Binder design review: an Actinomycetota lipoyl-binding domain-containing protein

A loop leucine set among acidic side chains is the most distinctive residue of this site. The target is a lipoyl-binding domain-containing protein from Actinomycetota, possibly a single domain of it, and the binder is a helical miniprotein of 73 residues. All structures and binding effects here are model predictions, not experimental findings.

Target sequence: MAEAIIMPELGQTVSGGTITTWLVPVGGTIELGDPLLVVETDKTELEVESVAEGTVLRHCFPEGTEVESGTVIAYIGEDGEEVPTS

Starting binder: MSPREMLDMIIYAPYARLIVLLYMKAKRGGDSARHLRKARRLFRVRPQARPFLRAAADNLGVDYDELIRAARQ

Predicted structure:
């Protein structure tokens, strides 16, 4: 089953951020705890680590999108695995 | 449970699980230093995951006290 990657909180009063860079493309492999994307806030830029390993199946939002904390932003699983539609 | 506590669990329980999984990989050998560095970094930079570590360790069969000792180094 594909694992959902969730946008974390990015600071004490910061409830989201802008996805600036997807570091691992759809179809690429990622290991546990490796950086998957870069997110920018008005204060800083930071890397978001993957909580899963395997193949990146989907980027839920393109680069440049502002996304709230708690939102699913990527799916990781086995190559060819079915990804939830929402 | 408050809405804030529920959000914290949704966001950070996966990070607690990640820390435990990295520790388990380090114990199995093969690039142990790399896996421990990742676990220690996450422990330090994601403090909101710490309240969920005991449950994650229990679920994965890992000794919590051993995990915490390793993560603090």
């Amino acid at each position: 089953m594909a694992e959902a990657i969730i946008m974390p909180e990015l600071g004490q009063t910061v409830s989201g951020g802008t996805i600036t860079t997807w570091l691992v493309p759809v179809g690429g492999t990622i290991e546990l705890g490796d950086p998957l994307l870069v997110v920018e806030t008005d204060k800083t830029e930071l890397e978001v680590e993957s909580v899963a390993e395997g193949t990146v199946l989907r980027h839920c939002f393109p680069e440049g999108t502002e996304v709230e904390s708690g939102t699913v932003i990527a799916y990781i699983g086995e190559d060819g695995e079915e990804v939830p539609t929402s | 449970m408050s809405p804030r506590e529920m959000l914290d669990m949704i966001i950070y329980a996966p990070y607690a699980r990640l820390i435990v999984l990295l520790y388990m990989k380090a114990k199995r050998g093969g690039d142990s230093a790399r896996h421990l560095r990742k676990a220690r970094r996450l422990f330090r930079v994601r403090p909101q995951a710490r309240p969920f570590l005991r449950a994650a360790a229990d679920n994965l069969g890992v000794d919590y006290d051993e995990l915490i000792r390793a993560a603090r180094q």

Each mutant is compared with the parent, meaning the best design so far.

1. The predicted consequence of R46L is weakened binding. In a binder loop, Arg46 forms a salt bridge with target Glu49 and a hydrogen bond to the Glu47 backbone. Leucine can do neither and only grazes target Pro8 and Glu9, so the lost polar contacts probably explain the decline. The starting design remains the parent.

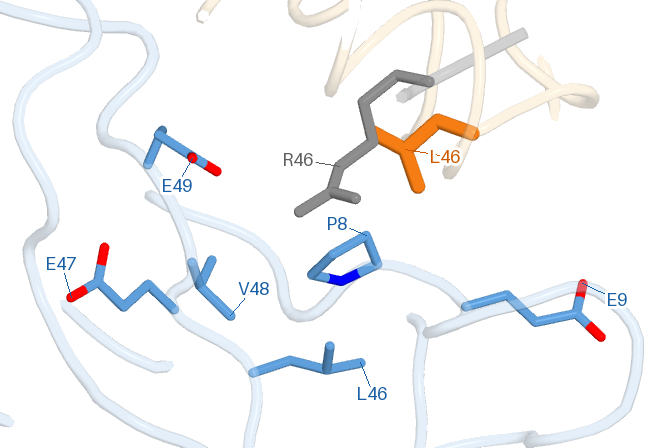
R46L near target Pro8, Glu9, Glu47 and Glu49, with the old side chain gray, the new one orange and target residues blue. In every panel, a dashed line is a polar contact in that particular model; the text counts only contacts that most of the models share.

2. For D8R+R46Y, the prediction is enhanced binding. On binder helix 1, Asp8 sits near the like charge of target Glu9, whereas arginine lies against that glutamate and forms a salt bridge. Binder Tyr46 trades the old arginine's polar contacts for packing on target Pro8. Turning repulsion into attraction is a plausible benefit, though neither substitution is tested alone. Both carry forward.

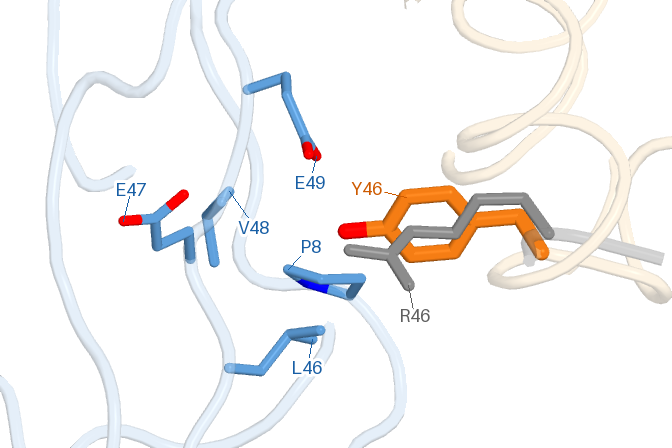
R46Y with target Pro8, Glu47 and Glu49.

3. In silico, the affinity of R8D+L22H declines relative to the parent. Binder position 8 loses its salt bridge to target Glu9, while position 22, also on helix 1, gives up packing on target Leu32 for a hydrogen bond to Glu49. Either loss could be responsible, and the parent stays.

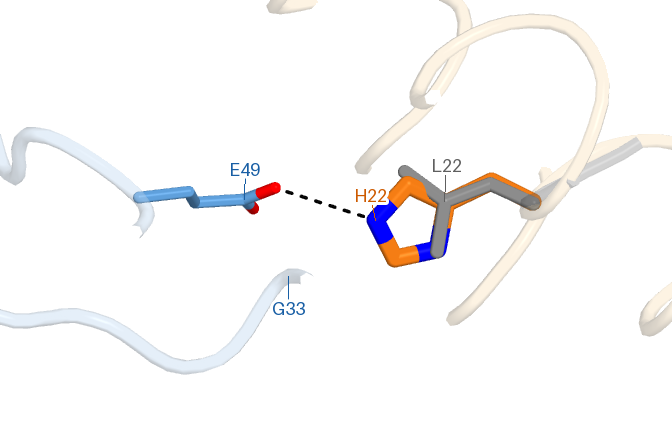
L22H with target Gly33 and Glu49, the old binder laid onto the new pose.

4. The Y46H mutant is judged equivalent to the parent in modelled binding. The binder's tyrosine rests on target Pro8, while histidine instead hydrogen-bonds to target Glu49. The polar contact may compensate for the lost packing. Tyr46 is retained.

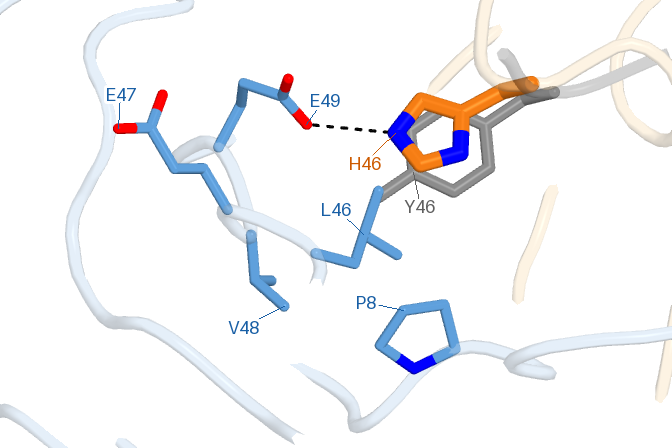
Y46H with target Pro8, Glu47 and Glu49.

5. The computed effect of K25F on binding is strongly unfavorable. Lys25, on binder helix 1, only brushes target Leu32 and Glu53, yet with phenylalanine the binder cannot be placed reliably. A rigid aromatic ring may fit poorly here, but there are no dependable new contacts to confirm this. The parent is unchanged.

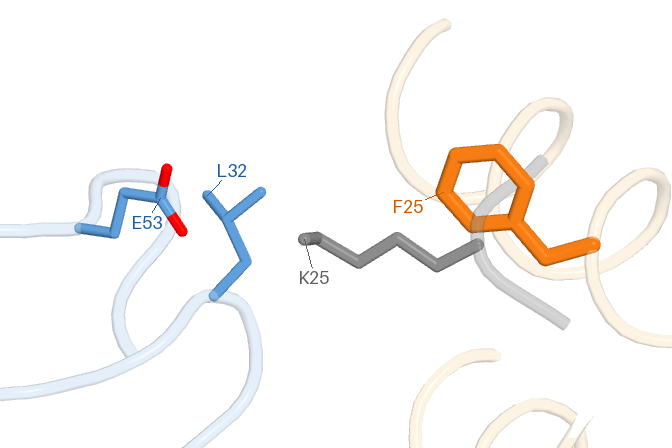
K25F with target Leu32 and Glu53.

6. With P14T, predicted binding weakens sharply. Threonine packs against target Val51 just as proline does, but earlier in binder helix 1, Ile11 loses target Gly70, and Tyr12 loses target Pro8 and its hydrogen bond to the Glu9 backbone. Proline's constrained backbone may help position this stretch, and it is kept.

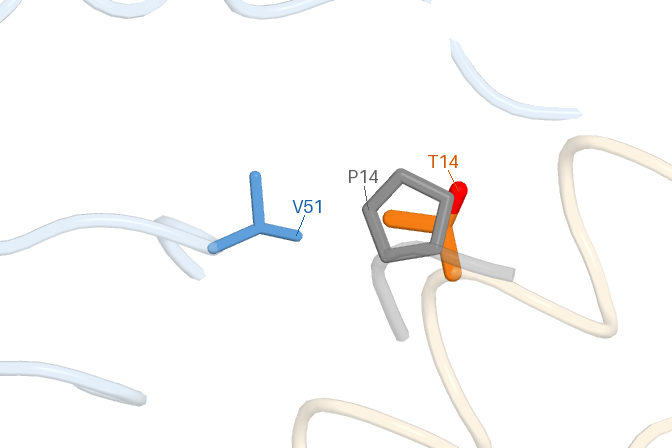
P14T with target Val51.

7. The expected consequence of A49S+A55I is preserved binding. Both positions lie on binder helix 3 and make no lasting contact with the target before or after, which probably explains the tolerance. Neither substitution is adopted.

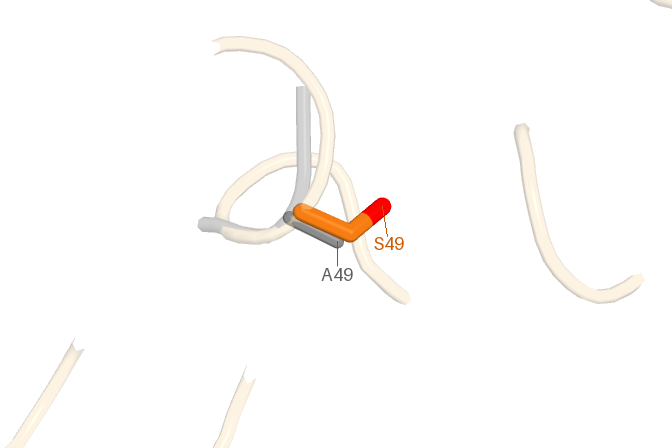
A49S, with no target residue close enough to draw.

8. For I10Y+K25M+R41E, the prediction is essentially unchanged binding. On binder helix 1, Tyr10 packs against target Ile6, which isoleucine hardly reaches, and Met25 only skims target Leu32. On helix 2, Glu41 forfeits arginine's salt bridge to target Glu49. Binder Leu21 and Leu22 also slip off Leu32. Gains and losses may cancel, and the parent stands.

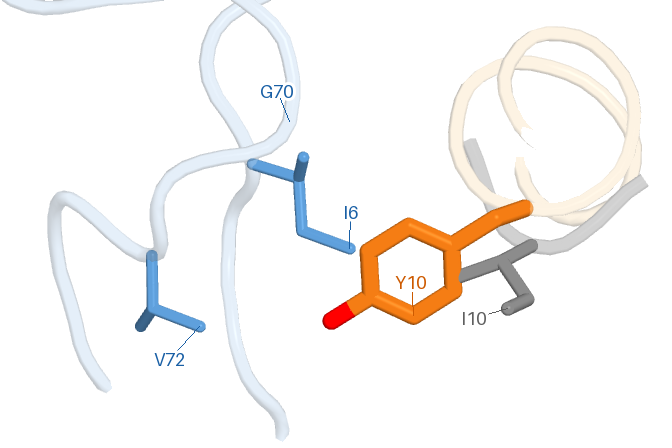
I10Y with target Ile6, Gly70 and Val72.

9. In silico, the affinity of I11W+Y12M falls far below the parent's. Binder Ile11 packs against target Pro8 and Gly70, whereas the larger tryptophan meets Ser69 and Gly70. Binder Met12 still touches target Glu9 but lacks tyrosine's hydrogen bond to its backbone and the contact with Pro8. The original pair seems to fit these loops better, although their contributions cannot be separated. Both substitutions are dropped.

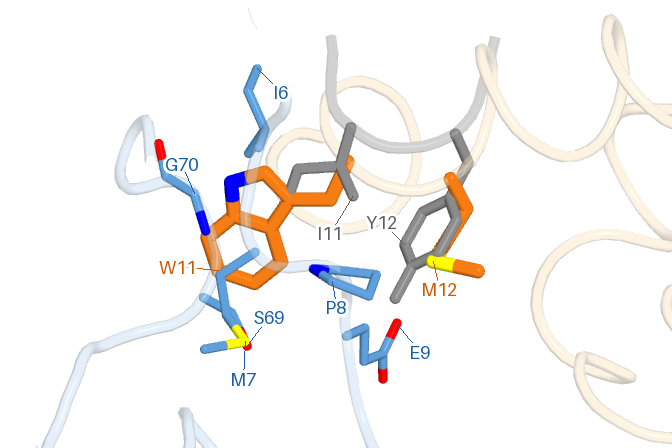
I11W+Y12M with target Pro8, Glu9, Ser69 and Gly70.

10. The K25R+R34N+P51R mutant is judged better than the parent in modelled binding. Where lysine makes only glancing contact, binder Arg25 lies against target Leu32 and forms a salt bridge with Glu53. On binder helix 2, Asn34 gives up a salt bridge to target Glu31, while position 51 on helix 3 has no steady contact either way. Arginine's longer reach at 25 is a plausible but unisolated cause. All three substitutions carry forward.

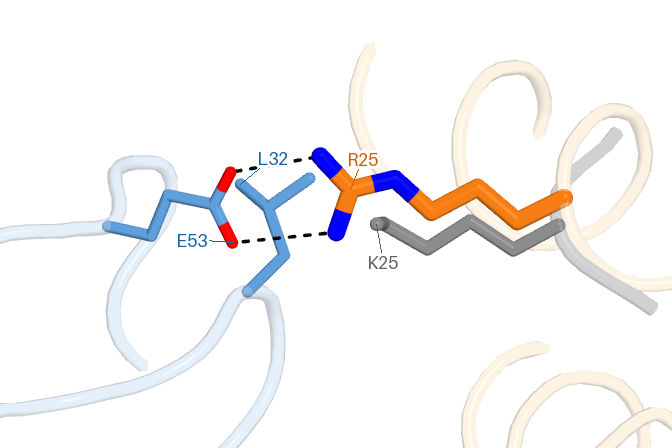
K25R with target Leu32 and Glu53.

11. The computed effect of L18A on binding is strongly favorable. Leu18, on binder helix 1, touches target Leu32, Gly33 and Val51, while alanine keeps only Leu32. Binder Tyr46 leaves target Leu46 and gains packing and a backbone hydrogen bond at Glu49, and binder Lys38 stops packing on target Gly33. The leucine may act as a wedge, whose removal lets the surrounding interface settle. This mutant becomes the parent.

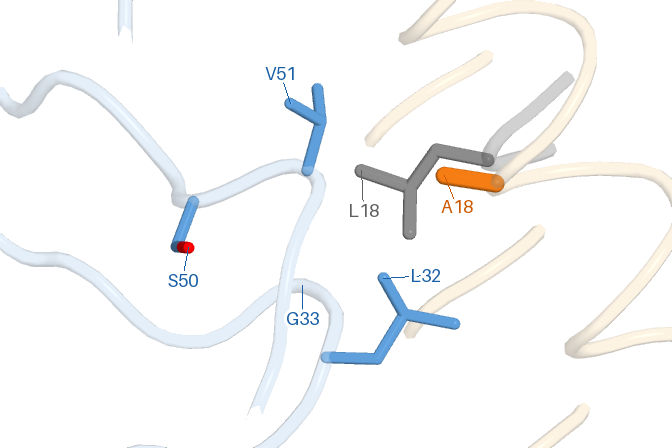
L18A with target Leu32, Gly33 and Val51.

12. With L22E+Q48H, predicted binding weakens greatly. In the parent, binder Leu22 covers target Leu32, and Gln48 on binder helix 3 scarcely reaches target Glu9. The mutant has no trustworthy bound arrangement. A carboxylate beside a hydrophobic residue on an acidic surface is the likelier culprit, though Q48H may contribute. Neither is kept.

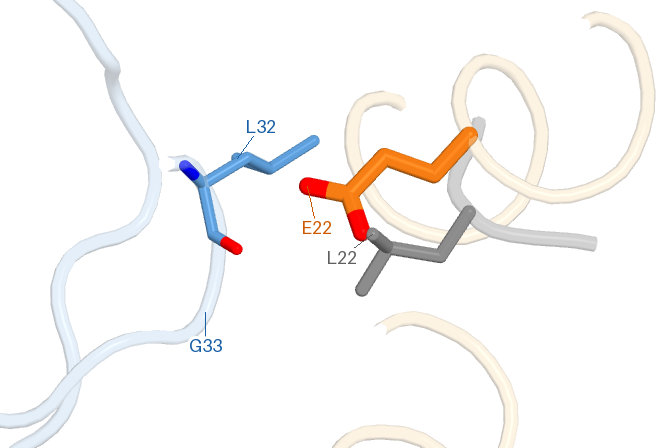
L22E with target Leu32 and Gly33, the mutant laid onto the parent's pose.

13. The expected consequence of M9Y+L60Q is preserved binding. Neither binder position, on helices 1 and 3 respectively, engages the target steadily with either side chain. A salt bridge appears between binder Arg17 and target Glu3 without evident benefit, and the parent stays.

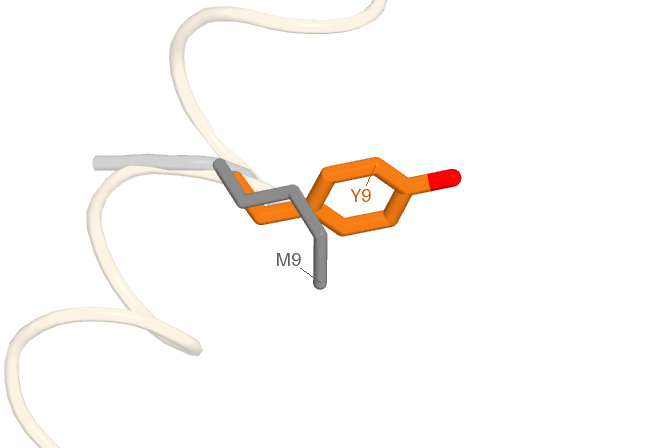
M9Y, with no target residue close enough to draw.

14. For A18L+Y46R, the prediction is greatly reduced binding. Binder Leu18 again reaches target Gly33 and Val51. Binder Arg46 recovers its bonds to target Glu49 and the Glu47 backbone, but tyrosine's packing on Pro8 and Glu49 is gone. Given mutant 11, the restored leucine could explain much of the drop, leaving arginine's share uncertain. Ala18 and Tyr46 remain.

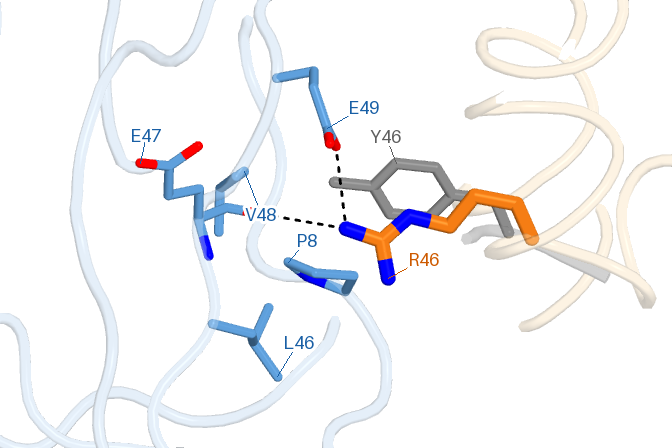
Y46R with target Pro8, Glu47 and Glu49.

15. In silico, the affinity of L22W declines steeply. Tryptophan keeps the contact with target Leu32, adds Glu31 and hydrogen-bonds to the Leu32 backbone, while binder Lys38 loses its own bond to that backbone. The bulky ring may displace a more useful interaction. Leu22 is retained.

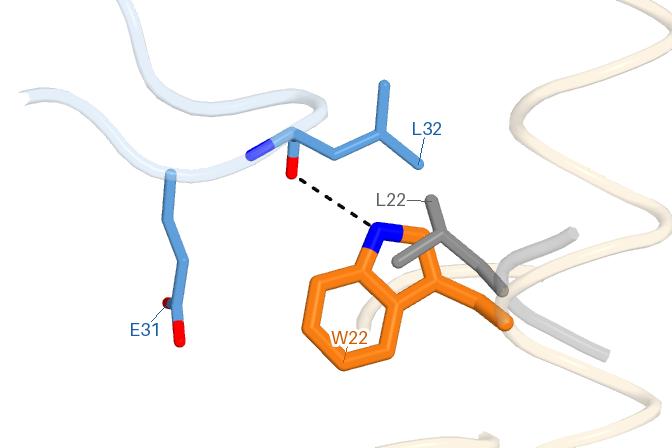
L22W with target Glu31 and Leu32.

16. The L42Y mutant is judged far worse than the parent in modelled binding. Leu42, on binder helix 2, rests against target Glu49, and tyrosine adds packing on Gly33 and a hydrogen bond to the Ser50 backbone. However, binder Tyr15 and Tyr46 lose their bonds to the target Glu49 backbone, and binder Arg41 loses its salt bridge to target Glu47. The larger side chain apparently disturbs its neighbors, and it is not adopted.

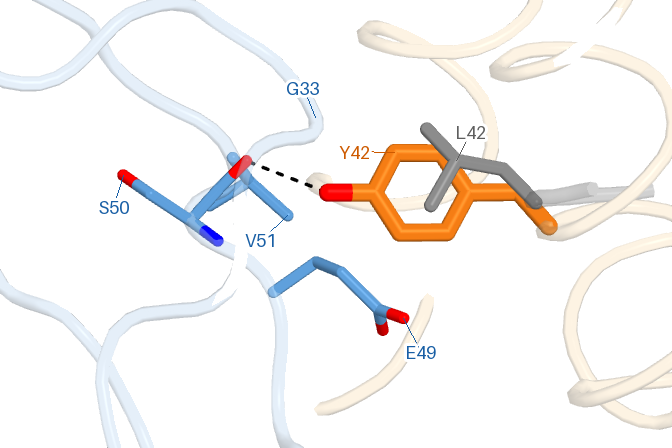
L42Y with target Gly33, Glu49 and Ser50.

17. The computed effect of R8Y+P14F on binding is unfavorable. Binder Tyr8 still lies against target Glu9 but cannot form a salt bridge, and binder Phe14 still meets target Val51. Losing the charge, the proline or both could account for the result, consistent with mutants 3 and 6. The parent stands.

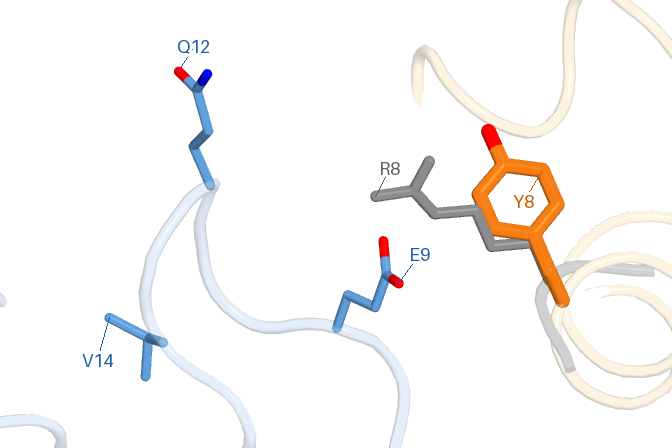
R8Y with target Glu9, Gln12 and Val14.

The best design overall is mutant 11, which carries D8R+L18A+K25R+R34N+R46Y+P51R. It is predicted to bind far better than the starting design, with a confidently modelled interface.

Final binder: MSPREMLRMIIYAPYARAIVLLYMRAKRGGDSANHLRKARRLFRVYPQARRFLRAAADNLGVDYDELIRAARQ

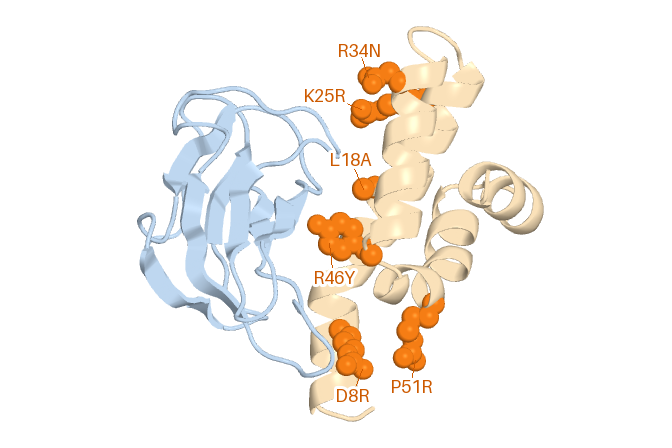
The final complex, with the target pale blue, the binder pale orange and side chains that differ from the start as orange spheres.

The predictions favor a binder that combines closely fitted packing with positive charge facing the target's acidic residues. Binder Arg8 pairs with target Glu9, Arg25 with Glu53, Lys38 with Glu31 and Asp34, and Arg41 with Glu47 and Glu49. Not every salt bridge seems essential, since those of binder positions 34 and 41 can each be lost alongside other substitutions without a net cost.

For packing, the predictions favor binder Ile11 and Tyr12 against target Pro8, Pro14 and Tyr15 against target Val51, and Leu21, Leu22 and a small Ala18 around target Leu32. Beside target Glu49, they favor leucine at binder position 42 and a hydrogen-bonding side chain at 46, with tyrosine and histidine comparable where tested. They disfavor replacing Pro14, restoring leucine at 18, placing large aromatics at 22, 25 or 42, and probably putting acids at 8 or 22. On this surface, a side chain that adds contacts of its own can still lower predicted affinity when its neighbors lose theirs.